A nanobody against a CheX-like protein

The target is a chemotaxis phosphatase CheX-like domain-containing protein from Planctomycetota. The site is a mostly helical surface where leucines and methionines lie beside acidic and basic side chains.

Target sequence: MAPDSMMENIALDIAESTKILFETMVMLDLQHTASFLTDDNHIKTDIIGMVSFTGKYYGVIALFCSQKFSLKIASNLLMTEVTQLTMEVKDAIGEIAKMIADTVRMKISAYYGDMHLSVPVVITGGSISITAINDYPAISDATLSCFSSDPWLIMPFTSHNEKFNIGLLLKESNK

The binder is a nanobody, numbered sequentially along its chain, and starts as: EVQLVESGGGVVQPGGSLRLSCVASRIDVSNQAMAWYRQTPGNQRDWLATILSSGNPSYADSVKGRFTVSRDNAKNTVYLQMNSLRPEDTALYYCRDLYKDYWGQGTLVTVSS

Predicted structure:
């Protein structure tokens, strides 16, 4: 499913910012391909770095990568060889997720208003389902993420035969 | 516009200590991965230390145990505490914002007897 023109422009901006981030912080070149929408909330990946948004809109920005690529990200970011999935790798993935989320917030705030970001959450596993449970309109601490059935915007990348995806899920809070 | 200004360099004897400061403007250092590098004439900049937005530091082997990176959010400042300085630590020291690839202009450290 192809995104509309506004979502496509947002996806291109996020993809370009992600490429710059990887070139500067991680010293890796990314190649990105056409973004797409999916309503399949079952994501098969080894590692997810995730940050939720709250405000007038709520949602999630997530990065999805293999364990192998996560080790490469961590090794380059931390300037040391890391060969095992340690807390250092999770910290590195969380840092990247936070930086991408900050970029997304800045790009979309002109359209959707100010948003609060959660701390990054790093999830490891071979098959992970991310599902919005429901709206909790009375929740005062806007760190709770509520995923909806709205489609994910997927921004795919490759680096030297490794796959890396950015996913954005965004929904207006008044629904 | 983002600016990073290093200070605290100077001349010190071997075994001495210095604390370098990197004062940032137009970014919040508490939300950024920040790093220290140094450069001798004719050489590439060498990475020394990184402090992640989480506060977790990492260090090059050549300085591990002698240098400590930290930050003070109230002053929007990142520090490099340098102890047990050696003549090979003589260099121009730079602060870097890793995300936007901003660099300061550097502060000179000279370690000599």
């Amino acid at each position: 499913m192809a995104p509309d023109s506004m979502m496509e422009n947002i996806a291109l901006d996020i993809a370009e910012s992600t490429k710059i981030l990887f070139e500067t912080m991680v010293m890796l070149d990314l190649q990105h391909t056409a973004s797409f929408l999916t309503d399949d909330n079952h994501i098969k990946t080894d590692i997810i770095g995730m940050v939720s948004f709250t405000g007038k809109y709520y949602g999630v920005i997530a990065l999805f990568c293999s364990q192998k690529f996560s080790l490469k990200i961590a090794s380059n970011l931390l300037m040391t060889e890391v060969t095992q999935l340690t807390m250092e790798v999770k910290d590195a993935i969380g840092e990247i997720a936070k930086m991408i989320a900050d970029t997304v917030r800045m790009k979309i705030s002109a359209y959707y208003g100010d948003m609060h970001l959660s701390v990054p959450v790093v999830i490891t596993g071979g098959s992970i389902s991310i599902t919005a449970i429901n709206d909790y309109p009375a929740i005062s601490d806007a760190t709770l993420s509520c995923f909806s059935s709205d489609p994910w915007l997927i921004m795919p990348f490759t680096s030297h035969n490794e796959k890396f995806n950015i996913g954005l899920l965004l929904k207006e809070s008044n629904k | 516009e983002v600016q990073l200004v290093e200070s605290g360099g100077g001349v010190v004897q071997p075994g001495g200590s210095l604390r370098l400061s990197c004062v940032a403007s137009r970014i919040d250092v508490s939300n950024q991965a920040m790093a220290w590098y140094r450069q001798t004439p004719g050489n590439q900049r060498d990475w020394l230390a990184t402090i992640l937005s989480s506060g977790n530091p990492s260090y090059a082997d050549s300085v591990k145990g002698r240098f400590t990176v930290s930050r003070d959010n109230a002053k929007n400042t990142v520090y490099l505490q340098m102890n047990s300085l050696r003549p090979e630590d003589t260099a121009l020291y730079y602060c870097r914002d890793l995300y936007k690839d901003y660099w300061g202009q550097g502060t000179l450290v000279t370690v000599s007897s």

The structures and binding effects here, however plausible, are computed predictions, not measurements. Each mutant is built on the current lead, the best design so far, and compared with it.

Consider p.Asn31Asp with p.Tyr99Leu. In CDR1, the backbone of Asn31 hydrogen-bonds to target Lys98. In CDR3, Tyr99 rests against target Leu21, Met25 and Met99, and hydrogen-bonds to Thr103 and, through its backbone, Thr24. Predicted affinity is lowered. No reliable pose emerges, and either replacement could be responsible.

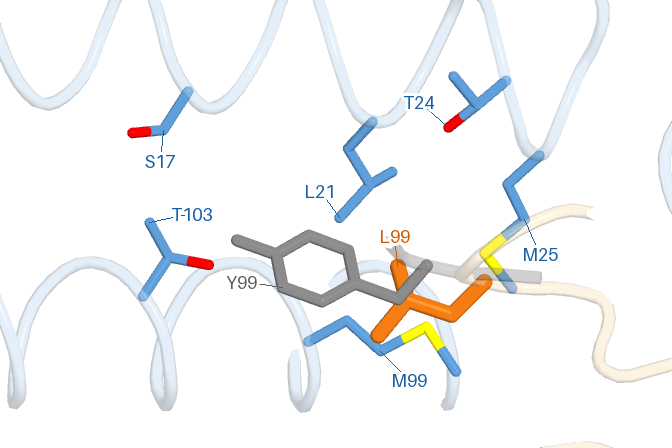
p.Tyr99Leu near target Leu21, Met25 and Thr103, with the old side chain gray, the new one orange and target residues blue. Throughout, dashed lines are the polar contacts of just the one model drawn; a bond that most other predictions lack is treated as absent in the text.

In CDR2, p.Ser53Leu replaces a serine that touches target Lys98 and hydrogen-bonds to Glu95 through both side chain and backbone. There is reason to expect weaker binding. The pose is uncertain, but leucine has no hydroxyl and probably fits poorly between these charged residues.

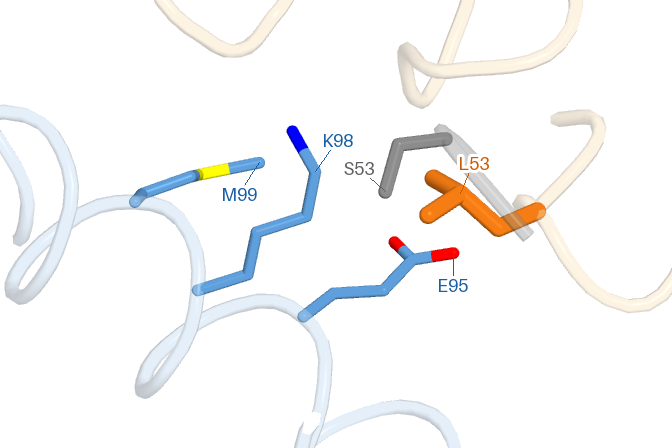
p.Ser53Leu beside target Glu95 and Lys98.

Alone, p.Tyr99Leu removes the ring lying on target Leu21, Met25 and Met99, and the hydroxyl reaching Thr103. Modelled binding moves downward. Without a dependable pose the cause is unclear, though hydrophobic bulk alone seems a poor substitute for tyrosine.

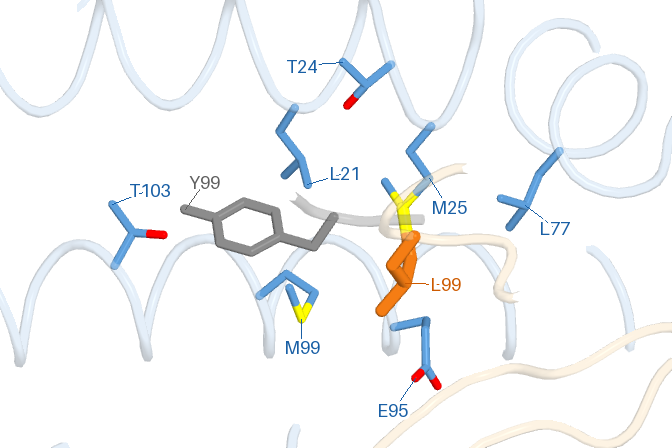
p.Tyr99Leu among target Leu21, Met25, Met99 and Thr103.

The CDR2 replacement p.Pro57Lys changes a residue with no lasting target contact. With it in place, the target is predicted to be engaged better, and this becomes the current lead. Lys57 makes no lasting contact either, but binder Asn31 gains a hydrogen bond to target Lys98, and binder Ser58 gains one to the backbone of target Leu78. Removing proline's constraint may let the loop settle.

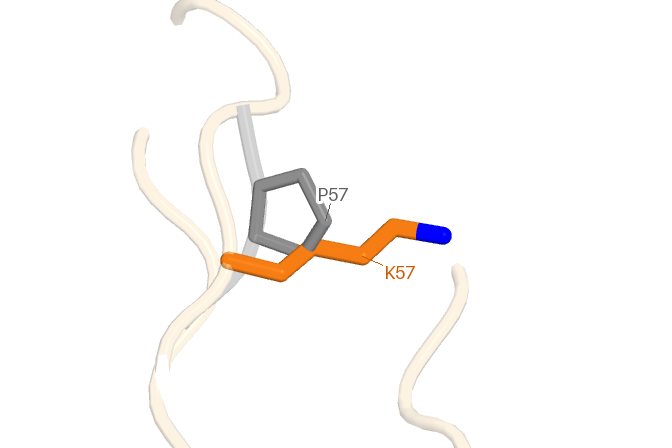
p.Pro57Lys, with no target residue near enough to draw.

Next come p.Ala33Tyr and p.Tyr99Met. Ala33 in CDR1 only grazes target Met25, Glu95 and Met99, while Tyr99 lies on Leu21 and Met25 and bonds to Thr24 and Thr103. So edited, the binder is expected to bind much less strongly. No trustworthy pose results. A ring at 33 may crowd the interface, but the effects cannot be separated.

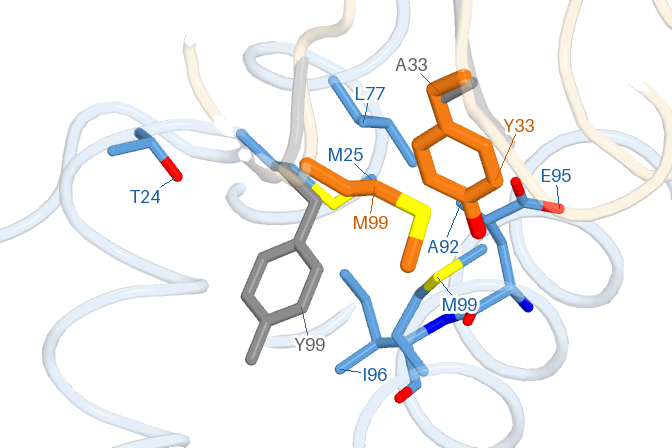
p.Tyr99Met and p.Ala33Tyr, overlaid on the lead's pose near target Met25, Glu95 and Met99.

The replacement p.Ser58Asp alters the CDR2 serine that leans on target Leu78 and hydrogen-bonds to its backbone. The computed verdict is strongly destabilizing for binding. The pose is unresolved, but aspartate probably cannot donate that bond, and its charge would suit a leucine neighbor poorly.

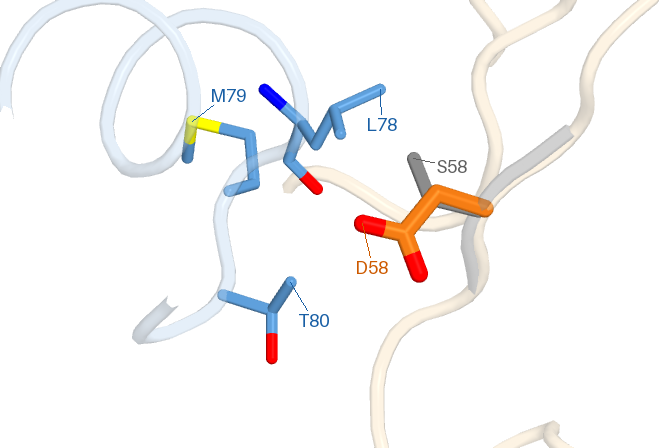
p.Ser58Asp, overlaid on the lead's pose beside target Leu78 and Met79.

Consider p.Asp28Thr with p.Tyr99Phe. Asp28 in CDR1 has no stable target contact, and Tyr99 bridges target Leu21, Met25, Thr24 and Thr103. Predicted affinity falls. Thr28 stays off the interface, while Phe99 touches target Leu21 and Met99 but loses the hydrogen bonds. Binder Asn31 also loses a bond to target Lys98. The missing hydroxyl may contribute, though this pair does not isolate it.

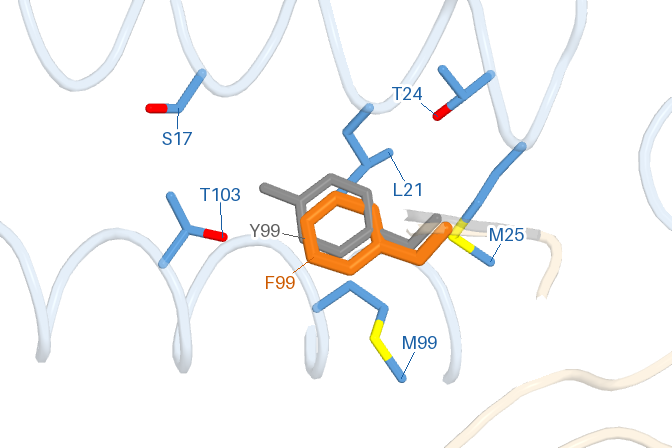
p.Tyr99Phe near target Leu21, Met99 and Thr103.

In CDR3, p.Tyr99Glu and p.Asp101Glu change that same tyrosine and an aspartate resting on target Thr24. There is reason to expect far weaker binding. No credible pose is found. Glu99 could be unwelcome near the target's hydrophobic patch and acidic Asp102, but Glu101 may share the blame.

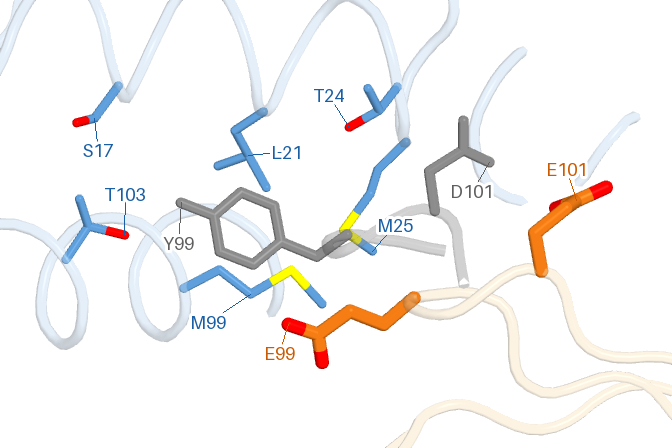
p.Tyr99Glu and p.Asp101Glu near target Leu21, Thr24 and Met25.

On its own, p.Asn31Asp changes a residue whose side chain and backbone both hydrogen-bond to target Lys98. Modelled binding moves downward. Asp31 keeps the backbone bond and forms a salt bridge with that lysine, so the contacts do not explain the decline.

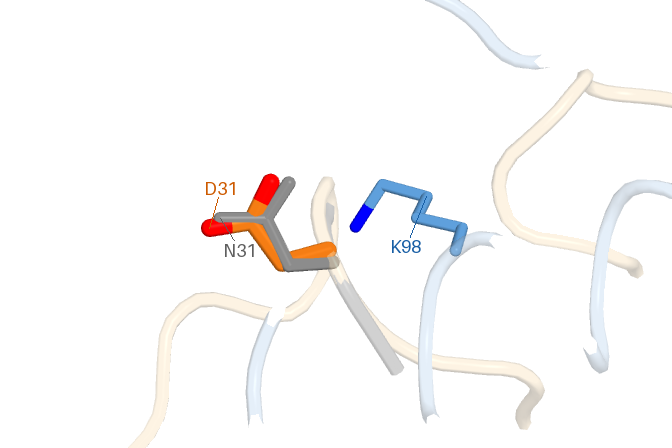
p.Asn31Asp facing target Lys98.

The pair p.Tyr99Lys and p.Lys100Phe replaces the tyrosine on target Leu21 and Met25, plus a CDR3 neighbor without persistent contacts. With both in place, the target is predicted to be engaged far better, making this the current lead. Lys99 lies along target Leu21, Met25 and Met99, keeps the bonds to Thr24 and Thr103, and adds a salt bridge to Asp102. Lysine's greasy stem and charged tip plausibly suit this spot. Phe100 makes no persistent contact, but neither replacement can take sole credit.

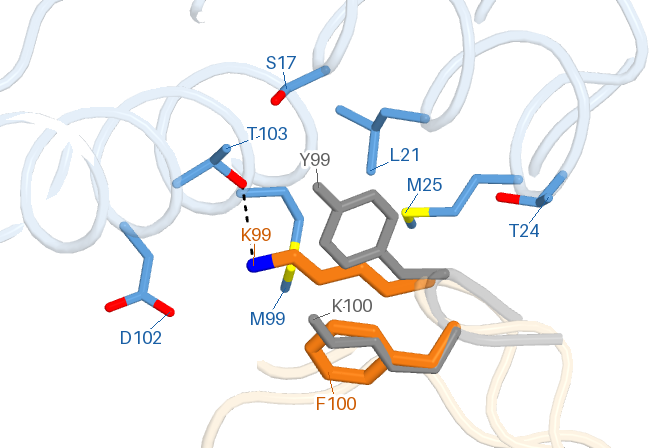
p.Tyr99Lys and p.Lys100Phe near target Met25, Asp102 and Thr103.

In CDR2, p.Ser53Lys comes with p.Asn56Leu. Ser53 hydrogen-bonds to target Glu95 and Lys98, and Asn56 touches and bonds to Asp91. This mutant is expected to bind much less strongly. Its pose is unreliable, but lysine may be too long at 53, and leucine cannot bond to an aspartate side chain.

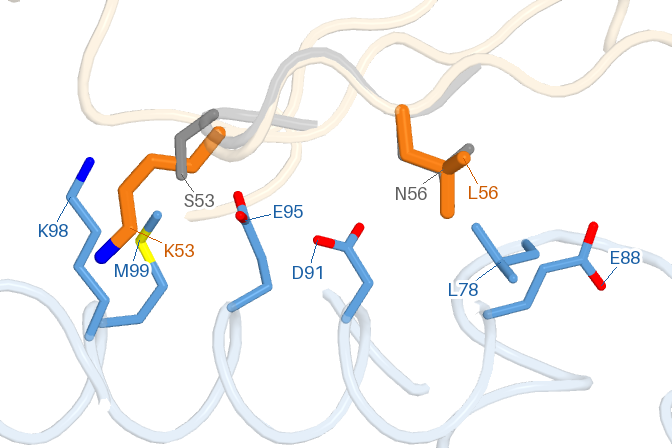
p.Asn56Leu and p.Ser53Lys, overlaid on the lead's pose near target Asp91, Glu95 and Lys98.

The replacement p.Asn56Thr alters that same partner of target Asp91. The computed verdict is stabilizing for binding, and it becomes the current lead. Thr56 keeps both the hydrogen bond and the close contact, and binder Leu52 now meets target Asp91 too. However, binder Ser54 loses its bond to target Asp91, and binder Lys99 its bond to target Thr103. The compact threonine may fit more snugly, but the contacts give no clear answer.

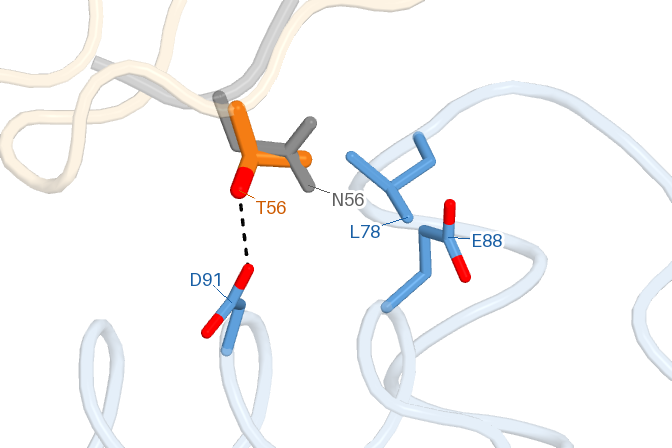
p.Asn56Thr near target Leu78, Glu88 and Asp91.

Consider p.Lys99Gly, which removes the side chain lying on target Leu21, Met25 and Met99 and pairing with Asp102. Predicted affinity is neither appreciably raised nor lowered, and the lead keeps lysine. Gly99 only brushes the patch, while binder Ala33 settles against target Glu95 and binder Ser54 touches and bonds to target Asp91. These gains may compensate, and the salt bridge appears dispensable.

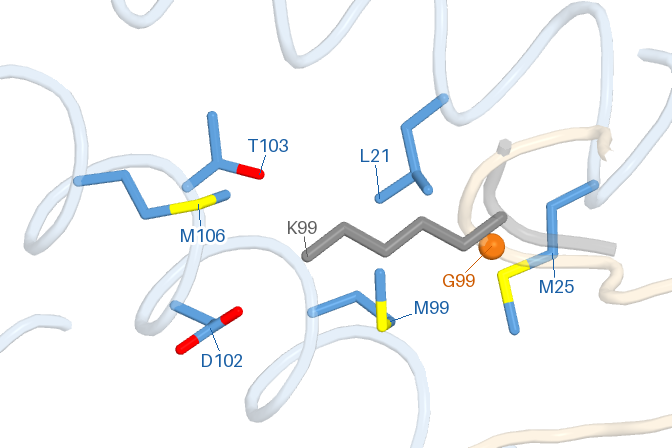
p.Lys99Gly near target Leu21, Met25, Met99 and Asp102.

In CDR3, p.Arg96Ser shortens a residue that hydrogen-bonds to the backbone of target Thr24. There is reason to expect weaker binding. Ser96 holds no contact, probably because it cannot span the gap.

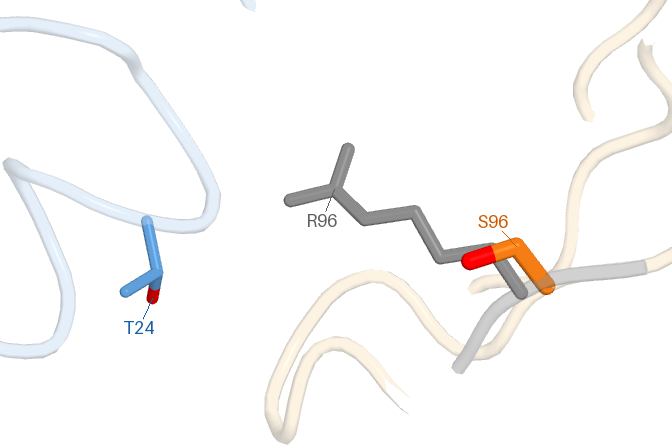
p.Arg96Ser near target Thr24.

Next are p.Gln32Tyr and p.Leu98Pro. Gln32 in CDR1 skims target Glu95 and Met99, and Leu98 in CDR3 rests on target Met25. Modelled binding moves downward. Yet Tyr32 touches target Met99 and bonds to Asp102, while Pro98 retains target Met25 and adds a backbone bond to Thr24. These contacts do not account for the loss.

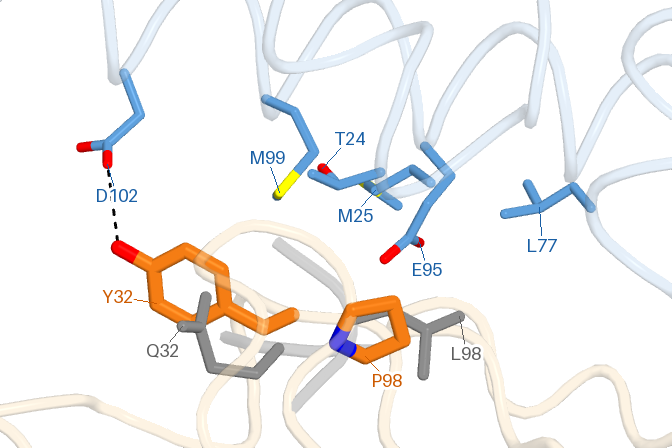
p.Leu98Pro and p.Gln32Tyr near target Thr24, Met25, Met99 and Asp102.

The replacement p.Leu52His changes a CDR2 leucine nestled against target Leu77, Leu78, Asp91 and Glu95. With it in place, the target is predicted to be engaged far worse. The nanobody adopts a different pose, with His52 just grazing target Ala110. A polar ring probably cannot stand in for leucine in this hollow.

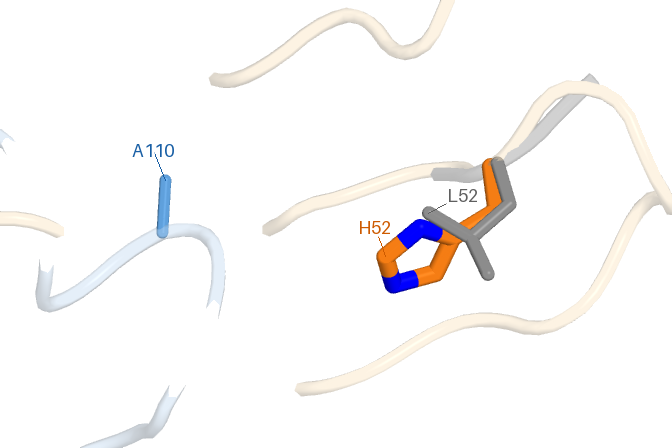
p.Leu52His near target Ala110, with the earlier binder overlaid on the mutant's pose.

The best design overall carries p.Asn56Thr, p.Pro57Lys, p.Tyr99Lys and p.Lys100Phe. It has a confidently modelled interface and is predicted to bind far better than the starting nanobody.

Final sequence: EVQLVESGGGVVQPGGSLRLSCVASRIDVSNQAMAWYRQTPGNQRDWLATILSSGTKSYADSVKGRFTVSRDNAKNTVYLQMNSLRPEDTALYYCRDLKFDYWGQGTLVTVSS

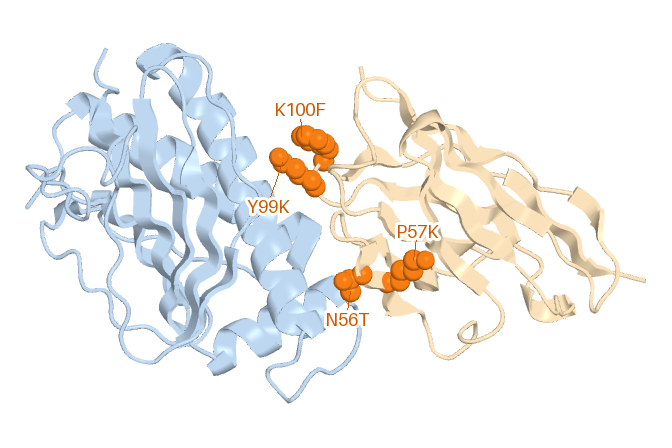
The final complex, with the target pale blue, the binder pale orange and side chains that differ from the start as orange spheres.

For this target, the predictions favor a CDR2 with leucine at 52 against target Leu77 and Leu78, and small hydroxyl side chains around it: Ser53 for target Glu95 and Lys98, Thr56 for target Asp91, and Ser58 for the target's Leu78 backbone. Lysine is preferred to proline at 57, apparently indirectly. In CDR3, they favor the long reach of Arg96 to target Thr24, and the best design keeps Leu98 on target Met25. Lys99 alongside Phe100 does well, although glycine at 99 does about equally.

The predictions argue against histidine at 52, bulk at 53, and aspartate at 31 or 58. Leucine at 99 is also disfavored, while methionine, phenylalanine and glutamate there fare poorly only as tested in pairs. An added salt bridge or extra contact does not by itself improve predicted binding.